# Reshaping a helical minibinder against the methyltransferase RsmD

A phenylalanine on a β-strand, with valine and leucine beside it and charged side chains nearby, marked the site addressed here. The target was the 16S rRNA (guanine(966)-N(2))-methyltransferase RsmD from Erysipelotrichaceae, and the starting design was a 66-residue minibinder.

Target sequence: MRIVAGKYRSRRIETRSSSKTRPTLDKVREAVFSSLGGSFQGGSFLDLYAGSGANGFEALSRGMERAVFVDSSAEASAVIRQNAASLGCIENCDIYCMKDTKALDLLKAEGRRFKVIYLDPPYAQQHNIQILNYIDENEMMNDHGVLVIESDAKDHFTQNYRHLKYLFDKEYGMTRMTYYRYEEKL

Starting binder sequence: SEEEKEERIEDFFDRLEDLIGNLIILLSALASSTSSGEKEESIAQIREVLEKMKALFEELEEILAE

Here is the predicted structure of the unmutated complex.
């Protein structure tokens, strides 16, 4: 994998030697970050199912100030740390080896809010809905923040929440990318 | 070749779709903005996207003229 744009453009990202999920193609990641505006002026990015950390490192490359990487796999966490060291951005990374729900409880307790949240869980659609409700109910995003869901193309996330409002989605082969905007005011 | 031209046109549509996605996000933000400062900032960002779209259509015109 390679970082597509920004200060780390063309830099290689190491991936796990074994994985139960398919990594997002560089082209799909390019399209997603282009839809998000191509670059950022600071803020924090949450990669809740980080894998190799490609999405979080892309965000840092494009001007995000901090990236939080969560993965329950010790192998994934080790790869993320290796990539952060290789890129020279370890000081901008928070890396948590724990389950999504535990990480969310921790981040809530720390008062963390995110400009972008990226969800690519290996779980069924019902679990994604539970995570969306948690993020919405606990006000874990900045105003006008964007939440992106990477899912199977057959899965549709169109429900509005109290703060999270469905915007649009795009299909890329067997994958669907769904975009929500966070509205602080109701 | 005609095949190369078709590939460039497909790339044009992919890039246009990305800009449309960005525009939807920005328009949503403008619609929910409550201060004149936030509105002005959103409008400036929208103008930048529109300029990118204009440039993208200029590229298409060049491709079709070849």
């Amino acid at each position: 994998m390679r970082i597509v744009a920004g200060k780390y453009r063309s830099r290689r990202i190491e991936t796990r030697s074994s994985s139960k999920t398919r990594p997002t193609l560089d082209k799909v990641r390019e399209a997603v970050f282009s839809s998000l505006g191509g670059s950022f002026q600071g803020g924090s990015f949450l990669d809740l199912y980080a894998g190799s950390g490609a999405n979080g490192f892309e965000a840092l490359s494009r001007g995000m100030e901090r990236a939080v990487f969560v993965d329950s796999s010790a192998e994934a966490s080790a790869v993320i740390r290796q990539n952060a060291a290789s890129l020279g951005c370890i000081e901008n990374c928070d890396i948590y080896c724990m389950k999504d729900t535990k990480a969310l409880d921790l981040l809530k307790a720390e008062g963390r809010r995110f400009k972008v949240i990226y969800l690519d869980p290996p779980y069924a659609q019902q679990h994604n809905i539970q995570i969306l409700n948690y993020i919405d109910e606990n006000e874990m995003m900045n105003d006008h923040g964007v939440l992106v869901i990477e899912s199977d193309a057959k899965d549709h996330f169109t429900q509005n929440y109290r703060h999270l409002k469905y915007l649009f989605d795009k299909e890329y082969g067997m994958t669907r990318m769904t975009y929500y905007r966070y509205e602080e005011k109701l | 070749s005609e095949e190369e031209k078709e590939e460039r046109i497909e790339d044009f549509f992919d890039r246009l779709e990305d800009l449309i996605g960005n525009l939807i996000i920005l328009l949503s933000a403008l619609a929910s903005s409550t201060s004149s400062g936030e509105k002005e900032e959103s409008i400036a960002q929208i103008r930048e996207v529109l300029e990118k779209m204009k440039a993208l259509f200029e590229e298409l015109e060049e491709i079709l003229a070849e």

Every structure and binding outcome described here was computed rather than measured.

The binder lay against the site mainly through its first helix. Each variant introduced a pair of replacements into the reference, meaning the best binder up to that point.

## Glu17→Asn and Glu38→Gln

With Glu17→Asn and Glu38→Gln, the predicted association with the target seemed to hold. On the first helix, Asn17 rested against target Lys170 as the glutamate had, and added a backbone hydrogen bond to it. On the second helix, Gln38 removed a negative charge from beside target Asp143. Binder Ile25 also reached target Leu36, but these seemingly helpful changes brought no net gain, and the starting design remained the reference.

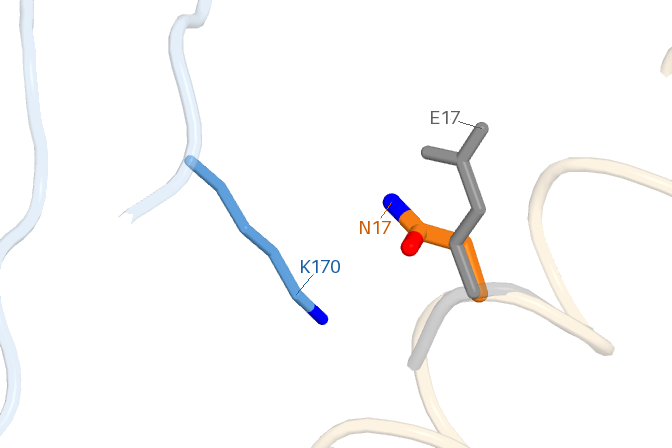
Glu17→Asn beside target Lys170, with the old side chain in gray, the new one in orange and the target in blue. The close-ups each come from a single predicted structure, whose polar contacts are dashed; only those that persist from model to model count as bonds in the text.

## Asp18→Leu and Ala29→Tyr

The computed consequence of Asp18→Leu and Ala29→Tyr was weakened binding. Asp18 had touched target Ala31 and Ser34 and formed a salt bridge with target Lys170, while Ala29, farther along the first helix, had met target His144. The variant could not be placed reliably on the target and was dropped. Either larger side chain may have crowded the interface.

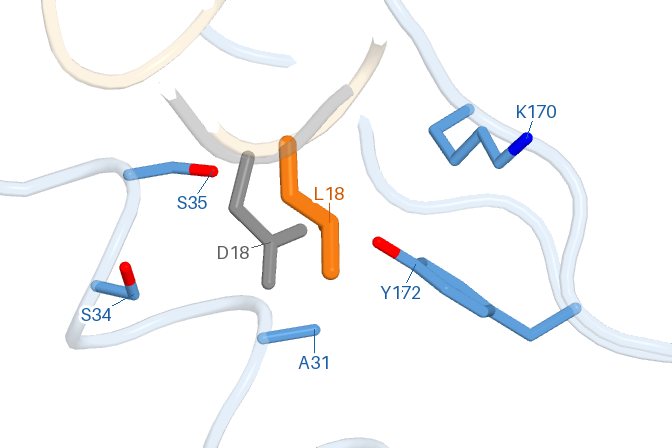
Asp18→Leu among target Ala31, Ser34, Ser35, Lys170 and Tyr172.

## Asp18→Ala and Ala29→Gln

The variant carrying Asp18→Ala and Ala29→Gln was predicted to be affinity-enhancing. Ala18 gave up the salt bridge but stayed against target Ser34, and Gln29 maintained the contact with target His144. Binder Glu17 now paired with target Lys170, which may have made the aspartate dispensable. A small, helix-favoring alanine plausibly suited this close approach to a target helix, although neither replacement was tested alone. This variant became the reference.

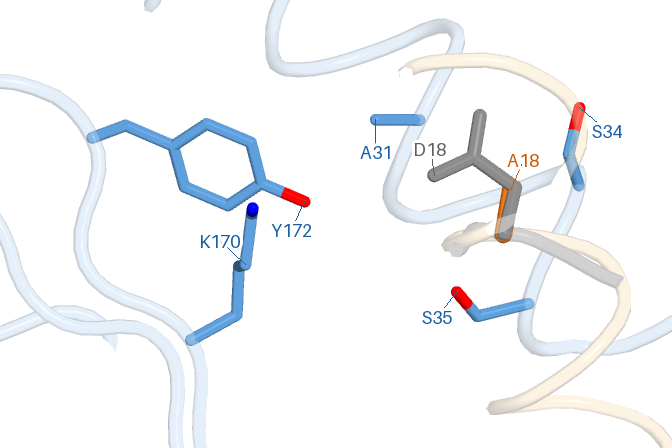
Asp18→Ala with target Ala31, Ser34, Ser35, Lys170 and Tyr172.

## Glu17→Arg and Gln29→Tyr

Applied together, Glu17→Arg and Gln29→Tyr were predicted to be highly detrimental to binding. No dependable arrangement of the complex emerged. Arginine put a positive charge where Glu17 had paired with target Lys170, probably turning attraction into repulsion, and the rigid tyrosine ring may have fitted poorly against target His144. The reference was kept.

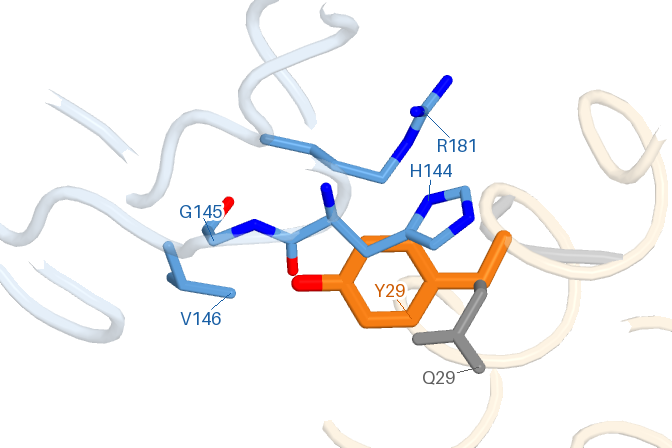
Gln29→Tyr overlaid on the reference pose, near target His144, Gly145, Val146 and Arg181.

## Ile24→Leu and Ile25→Thr

The variant with Ile24→Leu and Ile25→Thr was expected to associate far less readily than the reference. Ile24 had leaned on target Phe168, and Ile25 had nestled among target Leu36, Val146, Leu167 and Phe168. The variant's position on the target was uncertain. Threonine, smaller and polar, would probably cover this hydrophobic patch poorly, though leucine's different branching could also have mattered. Neither replacement was retained.

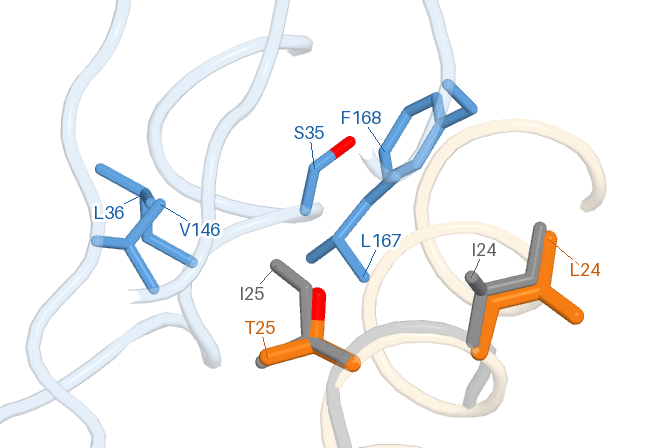
Ile24→Leu and Ile25→Thr overlaid on the reference pose, with target Ser35, Leu36, Val146, Leu167 and Phe168.

## Ser28→Gly and Ser32→Asp

With Ser28→Gly and Ser32→Asp, the modelled association seemed to deteriorate sharply. Ser28 had hydrogen-bonded to target Arg181, whereas Ser32 had only grazed target His144 and Glu183. The variant found no convincing fit and was discarded. Glycine lacks a hydroxyl and tends to loosen helices, while aspartate might have been repelled by target Glu183.

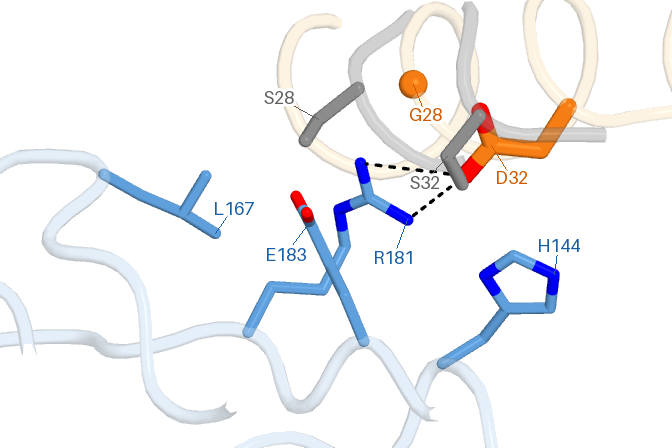
Ser28→Gly and Ser32→Asp near target His144, Leu167, Arg181 and Glu183.

## Asp14→Met and Arg15→Lys

The predicted consequence of Asp14→Met and Arg15→Lys was greatly strengthened binding. Asp14, on the first helix, had formed a salt bridge with target Lys27. Methionine instead spread across target Lys27, Val28, Ala31 and Tyr172, and binder Asp11 took over the salt bridge. Binder Ala18 lost its contact with target Ser34. Lys15 merely brushed target Glu30, where the arginine had made no lasting contact.

The contacts suggested that the flexible, nonpolar methionine filled an underused hydrophobic surface while a neighbor preserved the charge pairing, but a contribution from Lys15 could not be excluded. Both replacements entered the new reference.

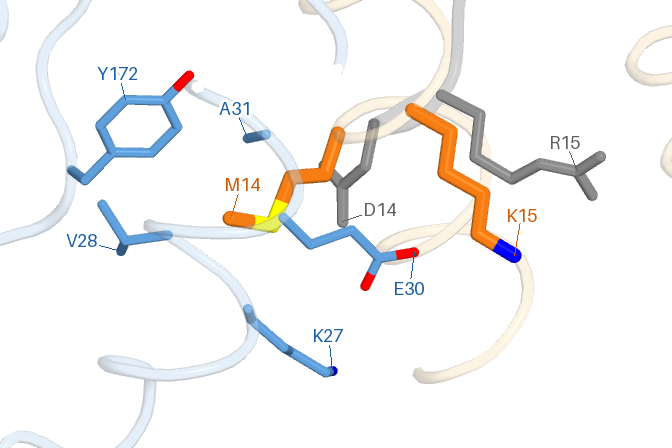
Asp14→Met and Arg15→Lys with target Lys27, Val28, Glu30, Ala31 and Tyr172.

## Glu40→Ala and Ala44→Arg

The variant carrying Glu40→Ala and Ala44→Arg was computed to be affinity-preserving. Both positions lay on the second helix and made no persistent contact with the target before or after, which probably explained why the shift in charge was tolerated. The reference stayed unchanged.

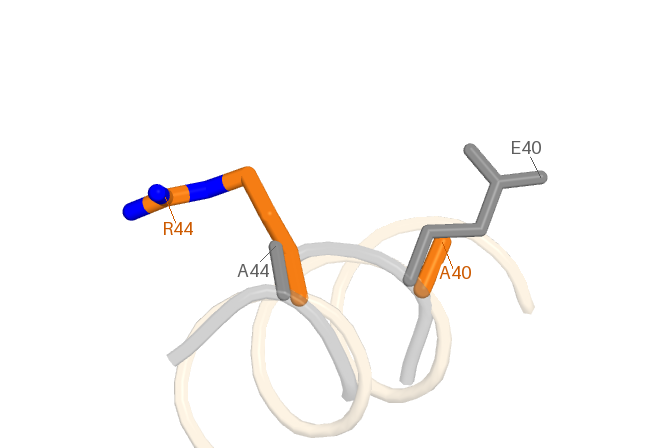
Glu40→Ala and Ala44→Arg, with no target residue near enough to be drawn.

## Ile24→Gln and Ser28→Glu

Introducing Ile24→Gln and Ser28→Glu was predicted to be strongly detrimental to binding. Gln24 still lay on target Phe168, and Glu28 gained a salt bridge with target Arg181 and a contact with target Leu167. Binder Glu17, however, lost its salt bridge to target Lys170. That loss, a polar amide against the aromatic ring, or the cost of fitting a larger charged group at position 28 may have outweighed the new pairing. The variant was set aside.

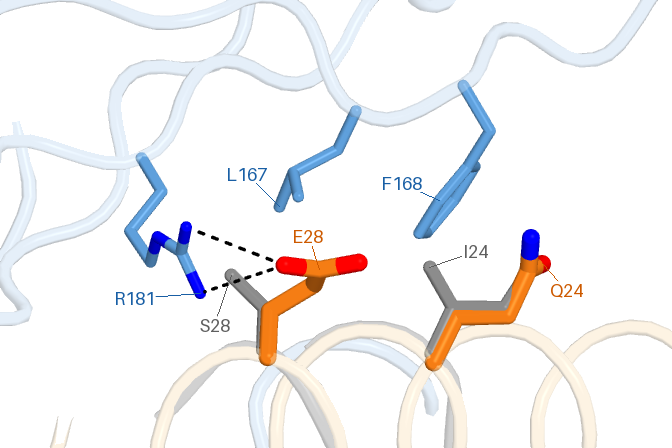
Ile24→Gln and Ser28→Glu beside target Leu167, Phe168 and Arg181.

## Gln29→Ile and Thr34→Ser

The variant with Gln29→Ile and Thr34→Ser was expected to associate about as readily as the reference. Ile29 kept the contact with target His144 and also reached target Arg181, to which binder Ser32 gained a hydrogen bond. In the binder's loop, Ser34 skimmed target Lys185 just as threonine had. Position 29 thus appeared not to need an amide, but the reference was retained.

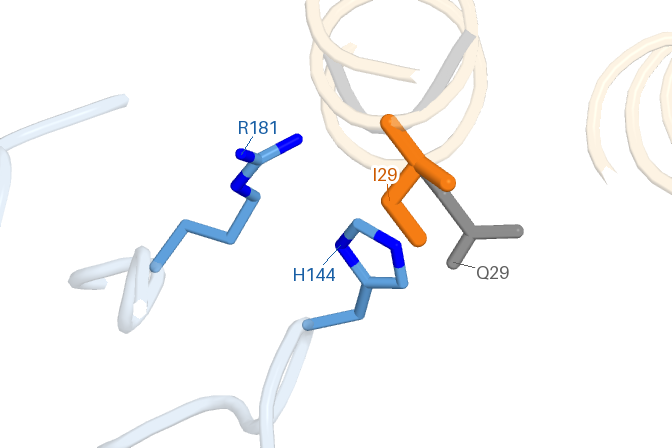
Gln29→Ile next to target His144 and Arg181.

## Ala18→Leu and Ser28→Ala

With Ala18→Leu and Ser28→Ala, the computed association seemed to deteriorate severely. In the reference, Ala18 sat against target Ala31 and made a backbone hydrogen bond to target Ser35. The variant yielded no trustworthy complex and was dropped. Leucine may have been too bulky for that spot, and alanine at position 28 lacked the hydroxyl that had engaged target Arg181.

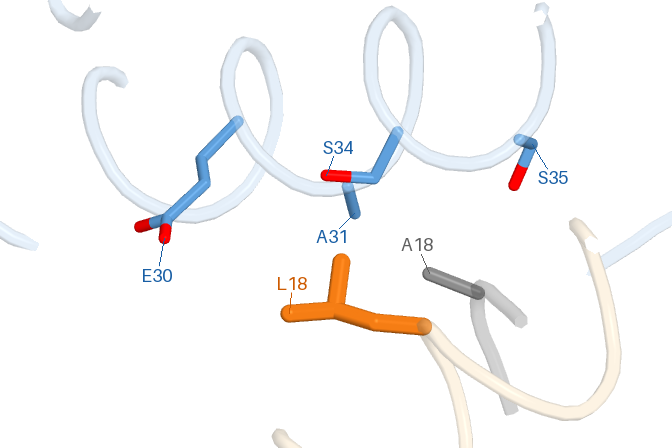
Ala18→Leu facing target Glu30, Ala31, Ser34 and Ser35.

## Asn22→Pro and Ser32→Tyr

The modelled consequence of Asn22→Pro and Ser32→Tyr was much weaker binding. Asn22 had rested on target Ser35 and hydrogen-bonded to its backbone. Proline cannot donate such a bond and probably distorted the first helix, while tyrosine added bulk near target His144 and Glu183. The variant's placement was too uncertain to check either idea, and the reference stood.

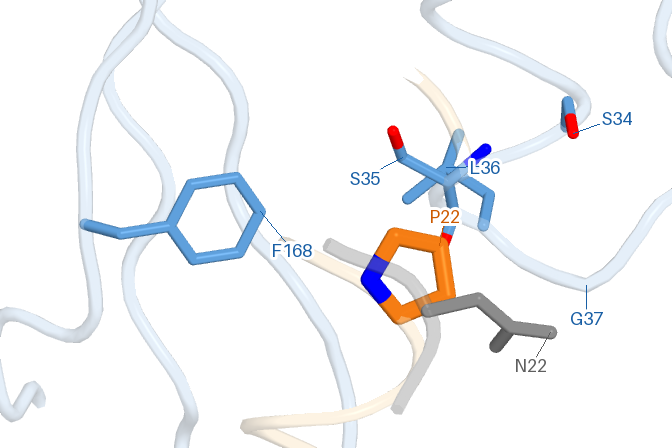
Asn22→Pro overlaid on the reference pose, with target Ser34, Ser35, Leu36, Gly37 and Phe168.

## Met14→Val and Ser28→Leu

The variant carrying Met14→Val and Ser28→Leu was predicted to be strongly affinity-lowering. The shorter valine lost target Lys27 and Val28 and scarcely reached target Ala31 and Tyr172. Leu28 kept the backbone hydrogen bond to target Arg181 but not the side-chain one, and binder Glu17 traded its salt bridge with target Lys170 for a backbone hydrogen bond. New contacts from binder Ala18 to target Ser34 and from binder Ser32 to target Arg181 apparently did not compensate. Neither replacement was carried forward.

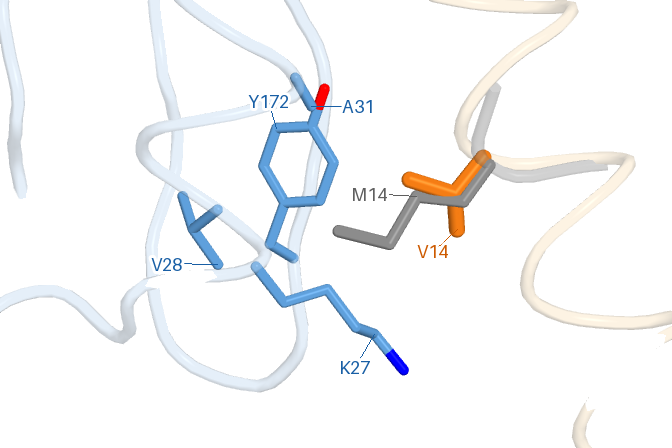
Met14→Val with target Lys27, Val28, Ala31 and Tyr172.

## Asn22→Arg and Ser33→Gly

Applied to the reference, Asn22→Arg and Ser33→Gly were predicted to be detrimental to binding. Arg22 stretched along target Ser35, Leu36 and Gly37, moving the hydrogen bond from the backbone of Ser35 to that of Leu36. In the binder's loop, Gly33 lost a faint contact with target His144. The contacts did not clearly explain the decline, and the variant was not kept.

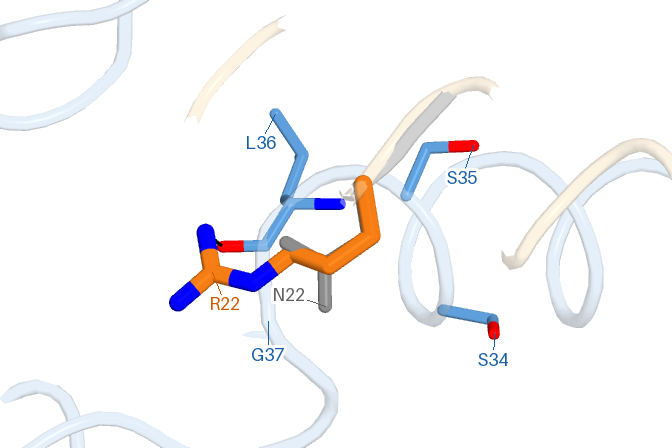
Asn22→Arg alongside target Ser34, Ser35, Leu36 and Gly37.

## Gln29→Glu and Lys52→Glu

The variant with Gln29→Glu and Lys52→Glu was expected to associate less readily than the reference. Glu29 still met target His144, and binder Ser32 gained a hydrogen bond to target Arg181. On the second helix, Glu52 lost the lysine's glancing contact with target Gly37. These small shifts offered little explanation, though extra negative charge on an already acidic binder may have been unfavorable. The reference did not change.

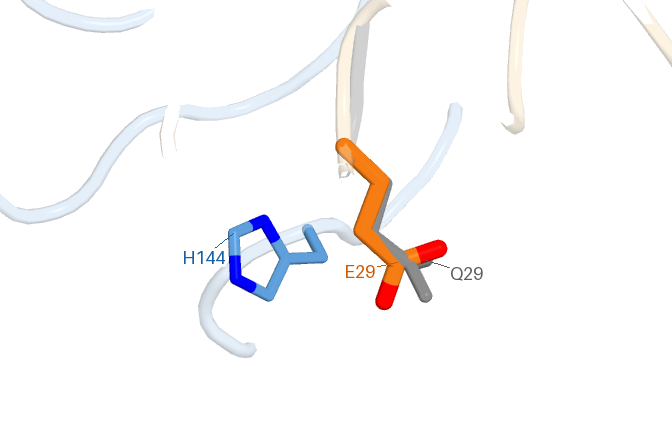
Gln29→Glu beside target His144.

## The design with Asp14→Met, Arg15→Lys, Asp18→Ala and Ala29→Gln

The best design overall combined Asp14→Met, Arg15→Lys, Asp18→Ala and Ala29→Gln. It was predicted to bind far better than the starting design, and its interface was modelled with confidence.

Final binder sequence: SEEEKEERIEDFFMKLEALIGNLIILLSQLASSTSSGEKEESIAQIREVLEKMKALFEELEEILAE

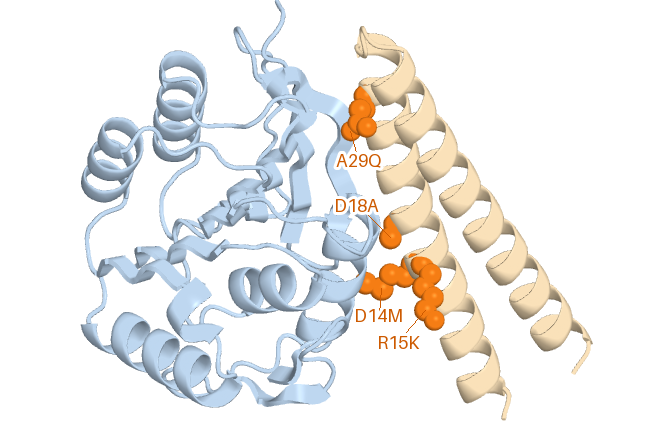
The whole final complex, with the target in pale blue, the binder in pale orange and the side chains that differ from the start as orange spheres.

## What the predictions favored

The predictions favored an interface carried by the binder's first helix. Because replacements came in pairs, the preference at each position remained an inference.

Nonpolar contact came from a long methionine at position 14, reaching target Val28, Ala31 and Tyr172, and from isoleucines at 24 and 25 over the patch around target Phe168. Small residues were favored at 18, where alanine faced a target helix, and at 28, where serine hydrogen-bonded to target Arg181. Every variant that replaced this serine fared far worse. Binder Asn22 engaged the backbone of target Ser35, and acidic residues at 11 and 17 paired with target Lys27 and Lys170, although asparagine was tolerated at 17. Position 29 accepted glutamine or isoleucine against target His144.

The predictions argued against shortening Met14 to valine, making positions 24 or 25 polar, or putting proline or glycine into the contact helix. They also disfavored variants with arginine at 17 or 22, leucine at 18, or tyrosine or glutamate at 29.